A tyrosine on a helix of the target, a lipoprotein, is the landmark of this binding site. The starting nanobody lays its CDR2 loop against it, while CDR3 reaches a lysine and another tyrosine farther along. None of these binders has been made or assayed, and all structures and effects on binding are computed.

Target sequence: MKALAALSLTLLLTACMSNDVQKAENTLKLFHCTGIESSQMQHNSVTQYYEHSLYSSKSKAESYIEQYKNGEESFEIPLSEVVTQQYELYKSACQNLGGIPAKEPS

Starting nanobody: EVQLVESGGGVVQPGGSLRLSCAASGFTIRGLILYWYRQAAGIERELIASIGVLRSAWYVDSVKGRFTISRDNSENTMYLQMNSLRAEDTGLYYCTAERLPPRGGRLGSIFYWGQGTLVTVSS

A model of the two together, with the target as the first chain:
């Protein structure tokens, strides 16, 4: 009975950690932006800023997930919350470029 | 000593090619986001290329299709392949590496900068 209880506790802890990583990876699937007409877009410092912001927010979200998987730790904010913060920047950049941010994972 | 050192600059004719290298010492580029900037005389420094940890790349419109950023983590070096060079590409080229703060931390990124390598495209 003690061995079964110990196995159950270990499985619960593992599931909680997997849940946060799974949430972060699911949020990463939302990093796509459609409806940008690149042939119609003005090329100026404002559009270049948002195009880089689109790239940068996704690249940083990917970096944080890779850091977590490589055993780097943060004790202040869950990984999924950090990735969500990057998604809000991604979504803002997408909208500023006249694009349509994702509502569903791709 | 912690540093980034650019090399490979020089004088080249329009339409020519150069490959810039940026070697890191005192730290590993693994896990860092890497950049190239350029600065023409009398102009603010301009970001021209970025490459992430998974090697996805971004380029400013003026170099897209002509320049290629890459990284070799085992050599602790990043590169900029510059093809079809034009007079307006003349300038001082800097490499940069960005270390993101630990997740959820309040500290900002740490940036490492090189000293620059001169590229002159003479016509």
């Amino acid at each position: 009975m003690k061995a079964l209880a110990a196995l159950s506790l270990t499985l619960l802890l593992t599931a909680c950690m997997s849940n946060d990583v799974q949430k972060a990876e699911n949020t990463l699937k939302l990093f796509h932006c459609t409806g940008i007409e690149s042939s119609q877009m003005q090329h100026n410092s404002v559009t270049q800023y948002y195009e880089h912001s689109l790239y940068s927010s996704k690249s940083k979200a990917e970096s944080y997930i890779e850091q977590y998987k490589n055993g780097e730790e943060s004790f202040e904010i869950p990984l999924s919350e950090v990735v969500t913060q990057q998604y809000e920047l991604y979504k803002s950049a997408c909208q500023n470029l006249g694009g349509i941010p994702a509502k569903e994972p791709s | 000593e912690v540093q980034l050192v650019e090399s490979g600059g020089g004088v080249v004719q329009p339409g020519g090619s150069l490959r810039l290298s940026c070697a890191a010492s005192g730290f590993t580029i693994r896990g860092l986001i890497l950049y190239w900037y350029r600065q023409a005389a009398g102009i603010e420094r301009e970001l021209i290329a970025s490459i992430g940890v998974l090697r996805s790349a971004w380029y400013v419109d003026s170099v897209k299709g002509r320049f290629t950023i890459s990284r070799d983590n085992s050599e602790n070096t990043m590169y900029l392949q510059m093809n079809s060079l034009r007079a307006e590409d003349t300038g001082l080229y800097y490499c940069t590496a960005e270390r993101l703060p630990p997740r959820g931390g309040r500290l900002g990124s740490i940036f490492y900068w090189g000293q620059g390598t001169l590229v002159t495209v003479s016509s």

Residues are numbered sequentially along each chain, not by an antibody scheme. Every swap is in the binder, and each mutant is compared with the parent sequence, the best design up to that point.

## Mutant 1: position 54

L54→R, in CDR2, is predicted to diminish binding sharply. The leucine rests against target E62, so arginine might seem a natural partner, yet the mutant has no reliable bound arrangement. The contacts do not explain why, and the starting nanobody remains the parent sequence.

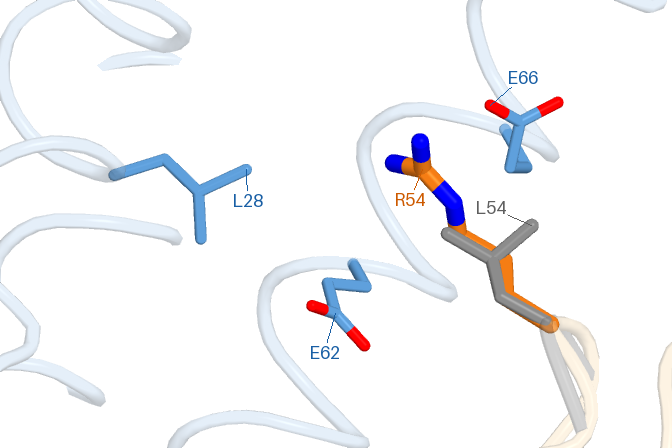
L54→R overlaid on the parent's pose near target L28, E62 and E66, with the old side chain gray, the new one orange and target residues blue. The close-ups each come from a single predicted structure, whose polar contacts are dashed; some don't hold up in repeat predictions, and the text doesn't count them.

## Mutant 2: positions 52, 53 and 100

With G52→M and V53→I in CDR2 and L100→I in CDR3, the modelled interface deteriorates severely. In the parent sequence, the G52 backbone hydrogen-bonds to target Y55, V53 meets target S63, and L100 lies against target K60 and Y64. The mutant cannot be placed with confidence and is dropped. Methionine may crowd a close approach to the helix, but any of the swaps could contribute.

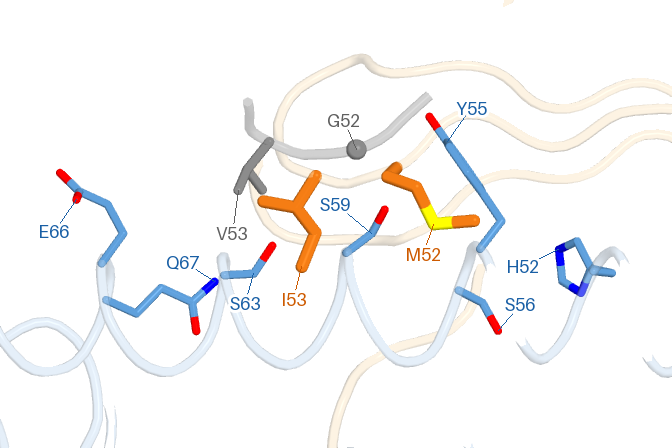
G52→M and V53→I, with target residues including Y55, S59 and S63.

## Mutant 3: positions 54, 98 and 101

Combining L54→N in CDR2 with E98→P and P101→A in CDR3 is expected to reduce affinity greatly. Beforehand, L54 touches target E62, E98 forms a salt bridge with target K60, and the P101 backbone bonds to target Y64. No dependable complex emerges afterward. Proline cannot keep the salt bridge and may distort the loop, although its effect is not isolated. The parent sequence stays.

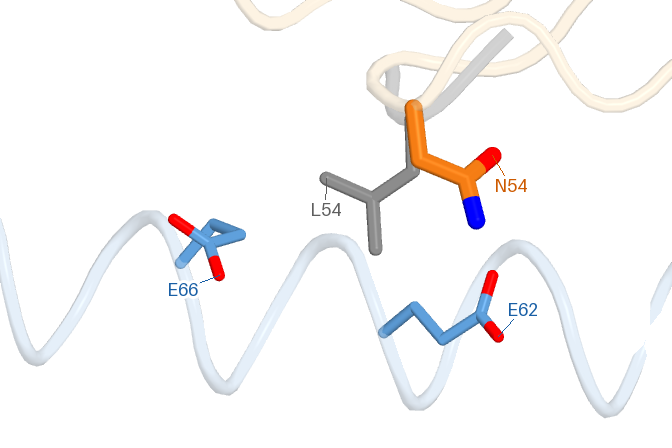
L54→N overlaid on the parent's pose beside target E62 and E66.

## Mutant 4: positions 52, 57 and 102

G52→S and A57→T in CDR2, together with P102→A in CDR3, leave predicted binding about the same. Serine keeps the backbone bond to target Y55, touches target S59 and hydrogen-bonds to target E62. Positions 57 and 102 only graze the target before and after, while binder D61 gains contact with target Q48. The added contacts bring no clear net benefit, so this set is not kept.

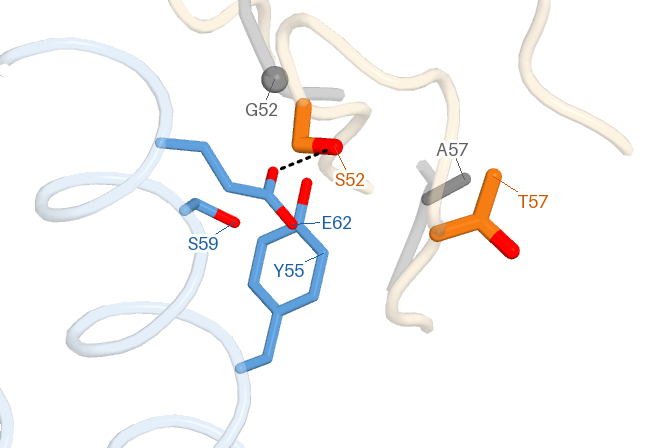
G52→S and A57→T near target Y55, S59 and E62.

## Mutant 5: position 58

The CDR2 swap W58→I makes the modelled interface deteriorate drastically. Tryptophan spreads its ring system against target H52 and Y55, whereas the isoleucine mutant finds no convincing placement. A short, branched side chain probably cannot replace that flat aromatic surface. W58 is retained.

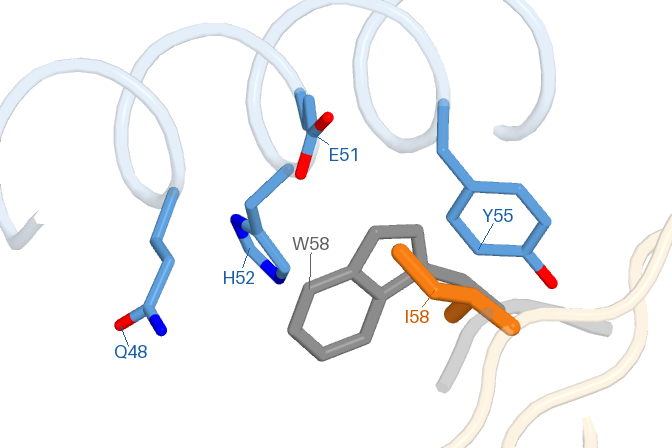
W58→I beside target Q48, E51, H52 and Y55.

## Mutant 6: positions 52, 56 and 101

Together, G52→S and S56→R in CDR2 and P101→L in CDR3 are predicted to boost binding. S52 again reaches target S59 and E62. R56 preserves the backbone bond to target Y55 and extends along target Y55 and K58, adding a hydrogen bond to target S59 and a salt bridge with target E62. These plausibly outweigh the repulsion from the nearby lysine.

Position 101 loses its backbone bond to target Y64, but binder I33, L100 and P102 gain contacts with target S59, Q67 and F75, respectively. Arginine is a tempting explanation, though this mutant cannot apportion credit. All three swaps enter the parent sequence.

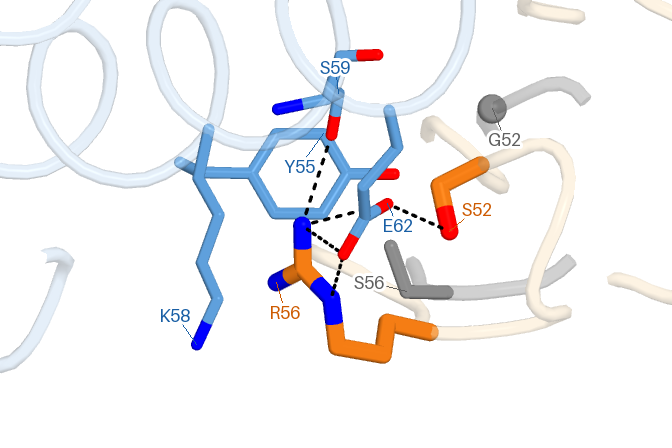
S56→R and G52→S with target Y55, K58, S59 and E62.

## Mutant 7: position 33

I33→T, in CDR1, is expected to reduce affinity. Isoleucine fits against target S59, K60 and S63, while the smaller, more polar threonine only brushes the helix. The backbone bond from binder G31 to target S63 also disappears, suggesting that nonpolar bulk here both fills space and steadies the loop. The parent sequence keeps I33.

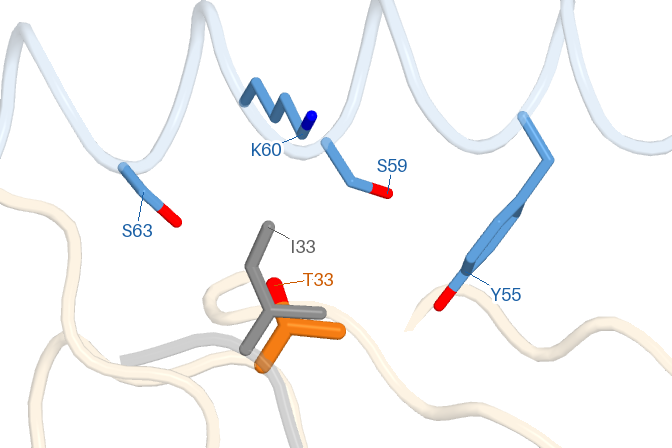
I33→T facing target Y55, S59, K60 and S63.

## Mutant 8: position 102

When P102→A is made alone in CDR3, the modelled interface improves. Proline leans on target E73 and F75. Alanine keeps the latter contact and forms a backbone-to-backbone hydrogen bond with target E76, while binder L107 comes to rest on target V82.

Unlike proline, alanine has a backbone NH and more freedom to turn, either of which could allow this pairing. The same swap made no such bond in mutant 4, so its value seems to depend on the surrounding sequence. A102 is carried forward.

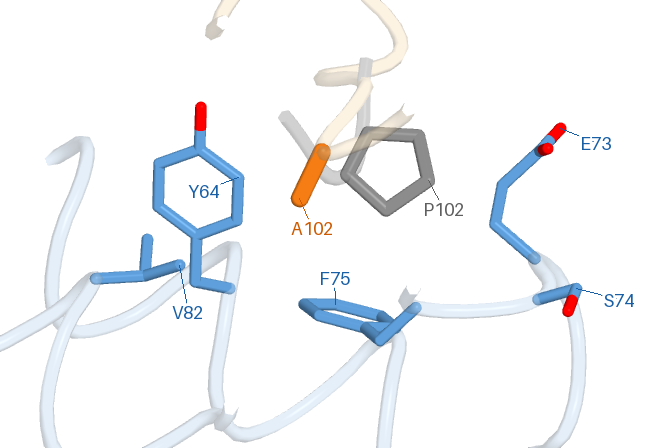
P102→A among target Y64, E73, S74, F75 and V82.

## Mutant 9: positions 32, 33 and 52

L32→Y and I33→V in CDR1, plus S52→E in CDR2, are predicted to diminish binding greatly. L32 is marginal to the parent's interface, but I33 sits against the helix and S52 hydrogen-bonds to target E62. With no trustworthy complex for the mutant, the cause is uncertain: glutamate may crowd and repel that acidic residue, valine may leave a gap, or tyrosine may disturb CDR1. None is adopted.

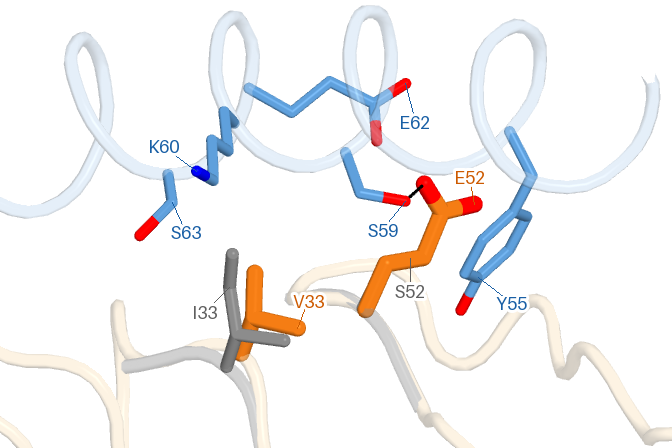
S52→E and I33→V near target Y55, S59, K60, E62 and S63.

## Mutant 10: position 58

Expected affinity hardly moves with W58→H in CDR2. Histidine gives up tryptophan's contact with target H52 but still lies against target Y55. Set beside the isoleucine result, this suggests that a flat ring against the tyrosine matters more than size. With no clear gain, the parent sequence keeps tryptophan.

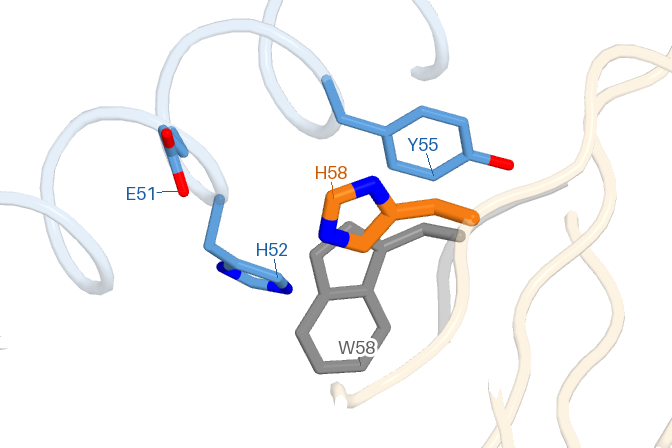
W58→H beside target E51, H52 and Y55.

## Mutant 11: positions 28, 56 and 101

The set of T28→I in CDR1, R56→I in CDR2 and L101→I in CDR3 is expected to reduce affinity. Position 28 makes no lasting target contact in either form. The backbone at 101, which bonds to target Y64 again in the current parent sequence, keeps that bond. I56 still touches target Y55 but loses arginine's links to target K58, S59 and E62. That is the likeliest cause, though it is not tested alone, and the set is discarded.

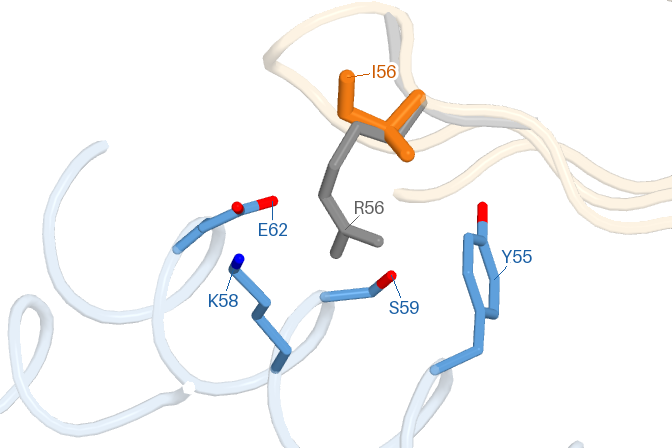
R56→I with target Y55, K58, S59 and E62.

## Mutant 12: position 105

G105→R, in CDR3, has little effect on predicted binding. Glycine skims target E76 and I77, and arginine finds no stable partner, although binder A102 picks up contact with target Y64. Placing a positive charge near an acidic residue does not guarantee a salt bridge. The parent sequence is unchanged.

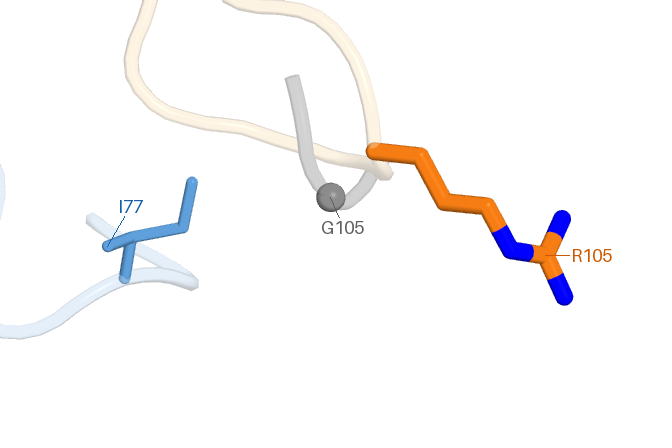
G105→R near target I77.

## Mutant 13: positions 28, 99 and 100

After T28→E in CDR1 and R99→W and L100→I in CDR3, the modelled interface deteriorates markedly. Position 28 still has no steady partner. Tryptophan touches target E72 but cannot reproduce arginine's salt bridge to it. I100 holds on to target K60, Y64 and Q67 while losing target S63, and the backbone pairing of binder A102 with target E76 breaks. These CDR3 losses probably add up, and the swaps are left behind.

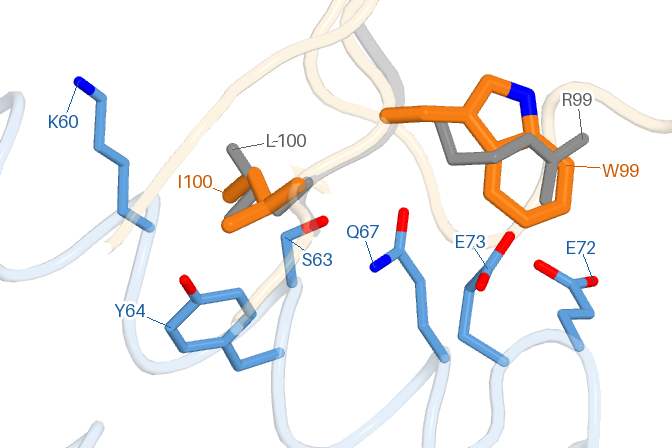
L100→I and R99→W with target residues including K60, S63, Y64 and E72.

## Mutant 14: position 54

Made on the current parent sequence, L54→R in CDR2 is expected to enhance affinity. Arginine maintains leucine's contact with target E62, and its charged tip forms a salt bridge with target E25.

This is the swap that fared so badly in mutant 1. Positions 52, 56, 101 and 102 have changed since then, and they may hold the nanobody in a way that lets arginine reach its partner. R54 joins the parent sequence.

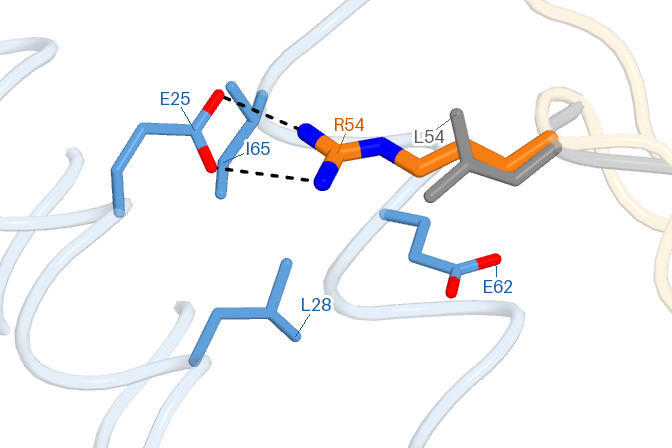
L54→R among target E25, L28, E62 and I65.

## Mutant 15: position 52

S52→D, in CDR2, is predicted to diminish binding. Aspartate keeps the backbone bond to target Y55 and hydrogen-bonds to target S59, but it sets a negative charge beside target E62, serine's former partner. Repulsion may shift the loop, since binder R54 loses its salt bridge to target E25, and target Y55 loses both its bond to the binder's I51 backbone and its packing with binder R56. Serine stays.

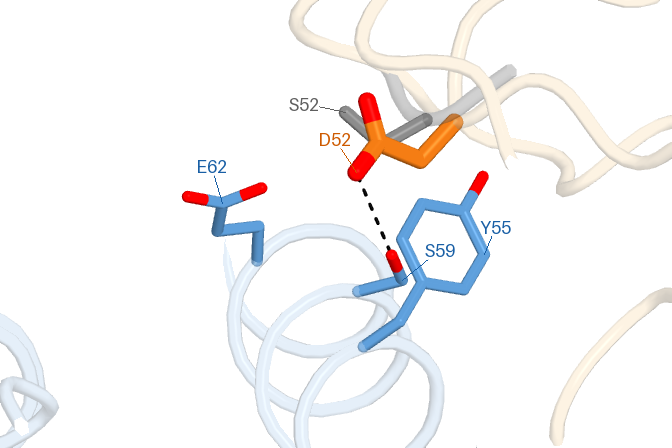
S52→D beside target Y55, S59 and E62.

## Mutant 16: position 100

With L100→F in CDR3, the modelled interface deteriorates. Phenylalanine covers target K60, S63 and Y64 as leucine does, but the backbone bond to target Q67 is lost, as is the contact of binder R103 with target E76. The larger ring may nudge the loop out of position. Leucine is retained.

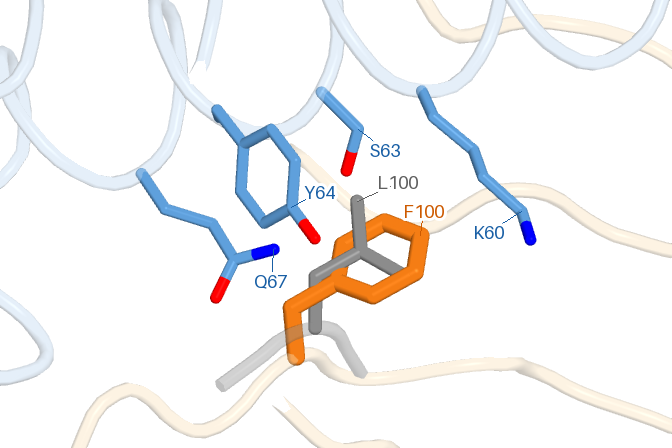
L100→F against target K60, S63, Y64 and Q67.

## The resulting design

The best design overall is mutant 14, which carries G52→S, L54→R, S56→R, P101→L and P102→A. Its interface is modelled with confidence, and it is predicted to bind far better than the starting nanobody.

Final nanobody: EVQLVESGGGVVQPGGSLRLSCAASGFTIRGLILYWYRQAAGIERELIASISVRRRAWYVDSVKGRFTISRDNSENTMYLQMNSLRAEDTGLYYCTAERLLARGGRLGSIFYWGQGTLVTVSS

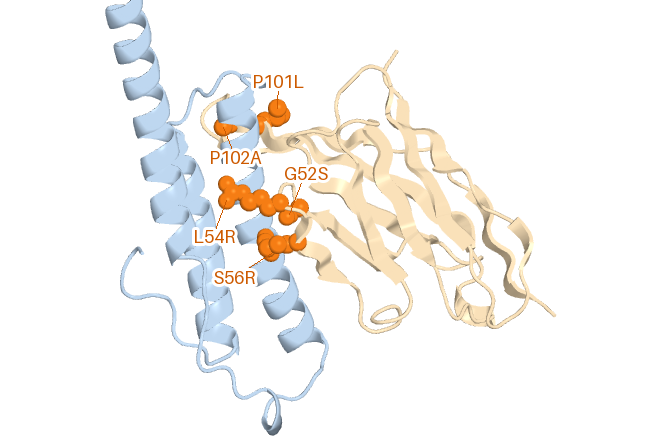
The whole final complex, with the target pale blue, the binder pale orange and side chains that differ from the start as orange spheres.

## What this target wants

The predictions favor a CDR2 fitted closely around target Y55 and E62. That means an aromatic ring at binder position 58, a small uncharged residue such as serine at 52, and arginine at 56 to run along the tyrosine and reach the glutamate. Arginine at 54 adds a bridge to target E25, but is favored only in the sequence that already carries the other retained swaps.

Along the target helix from S59 to Y64, the models prefer aliphatic side chains of a particular shape: isoleucine at binder position 33 and leucine at 100. At the target's acidic loop, they favor alanine at binder position 102 for backbone pairing with target E76. They also appear to favor binder R99, which bridges to target E73 in the final design and to target E72 earlier.

On the binder, the predictions argue against acidic and probably bulky residues at 52, a smaller polar residue at 33, a branched aliphatic one at 58 and a larger ring at 100. Extra charge without a partner, as at 105, offers no expected gain.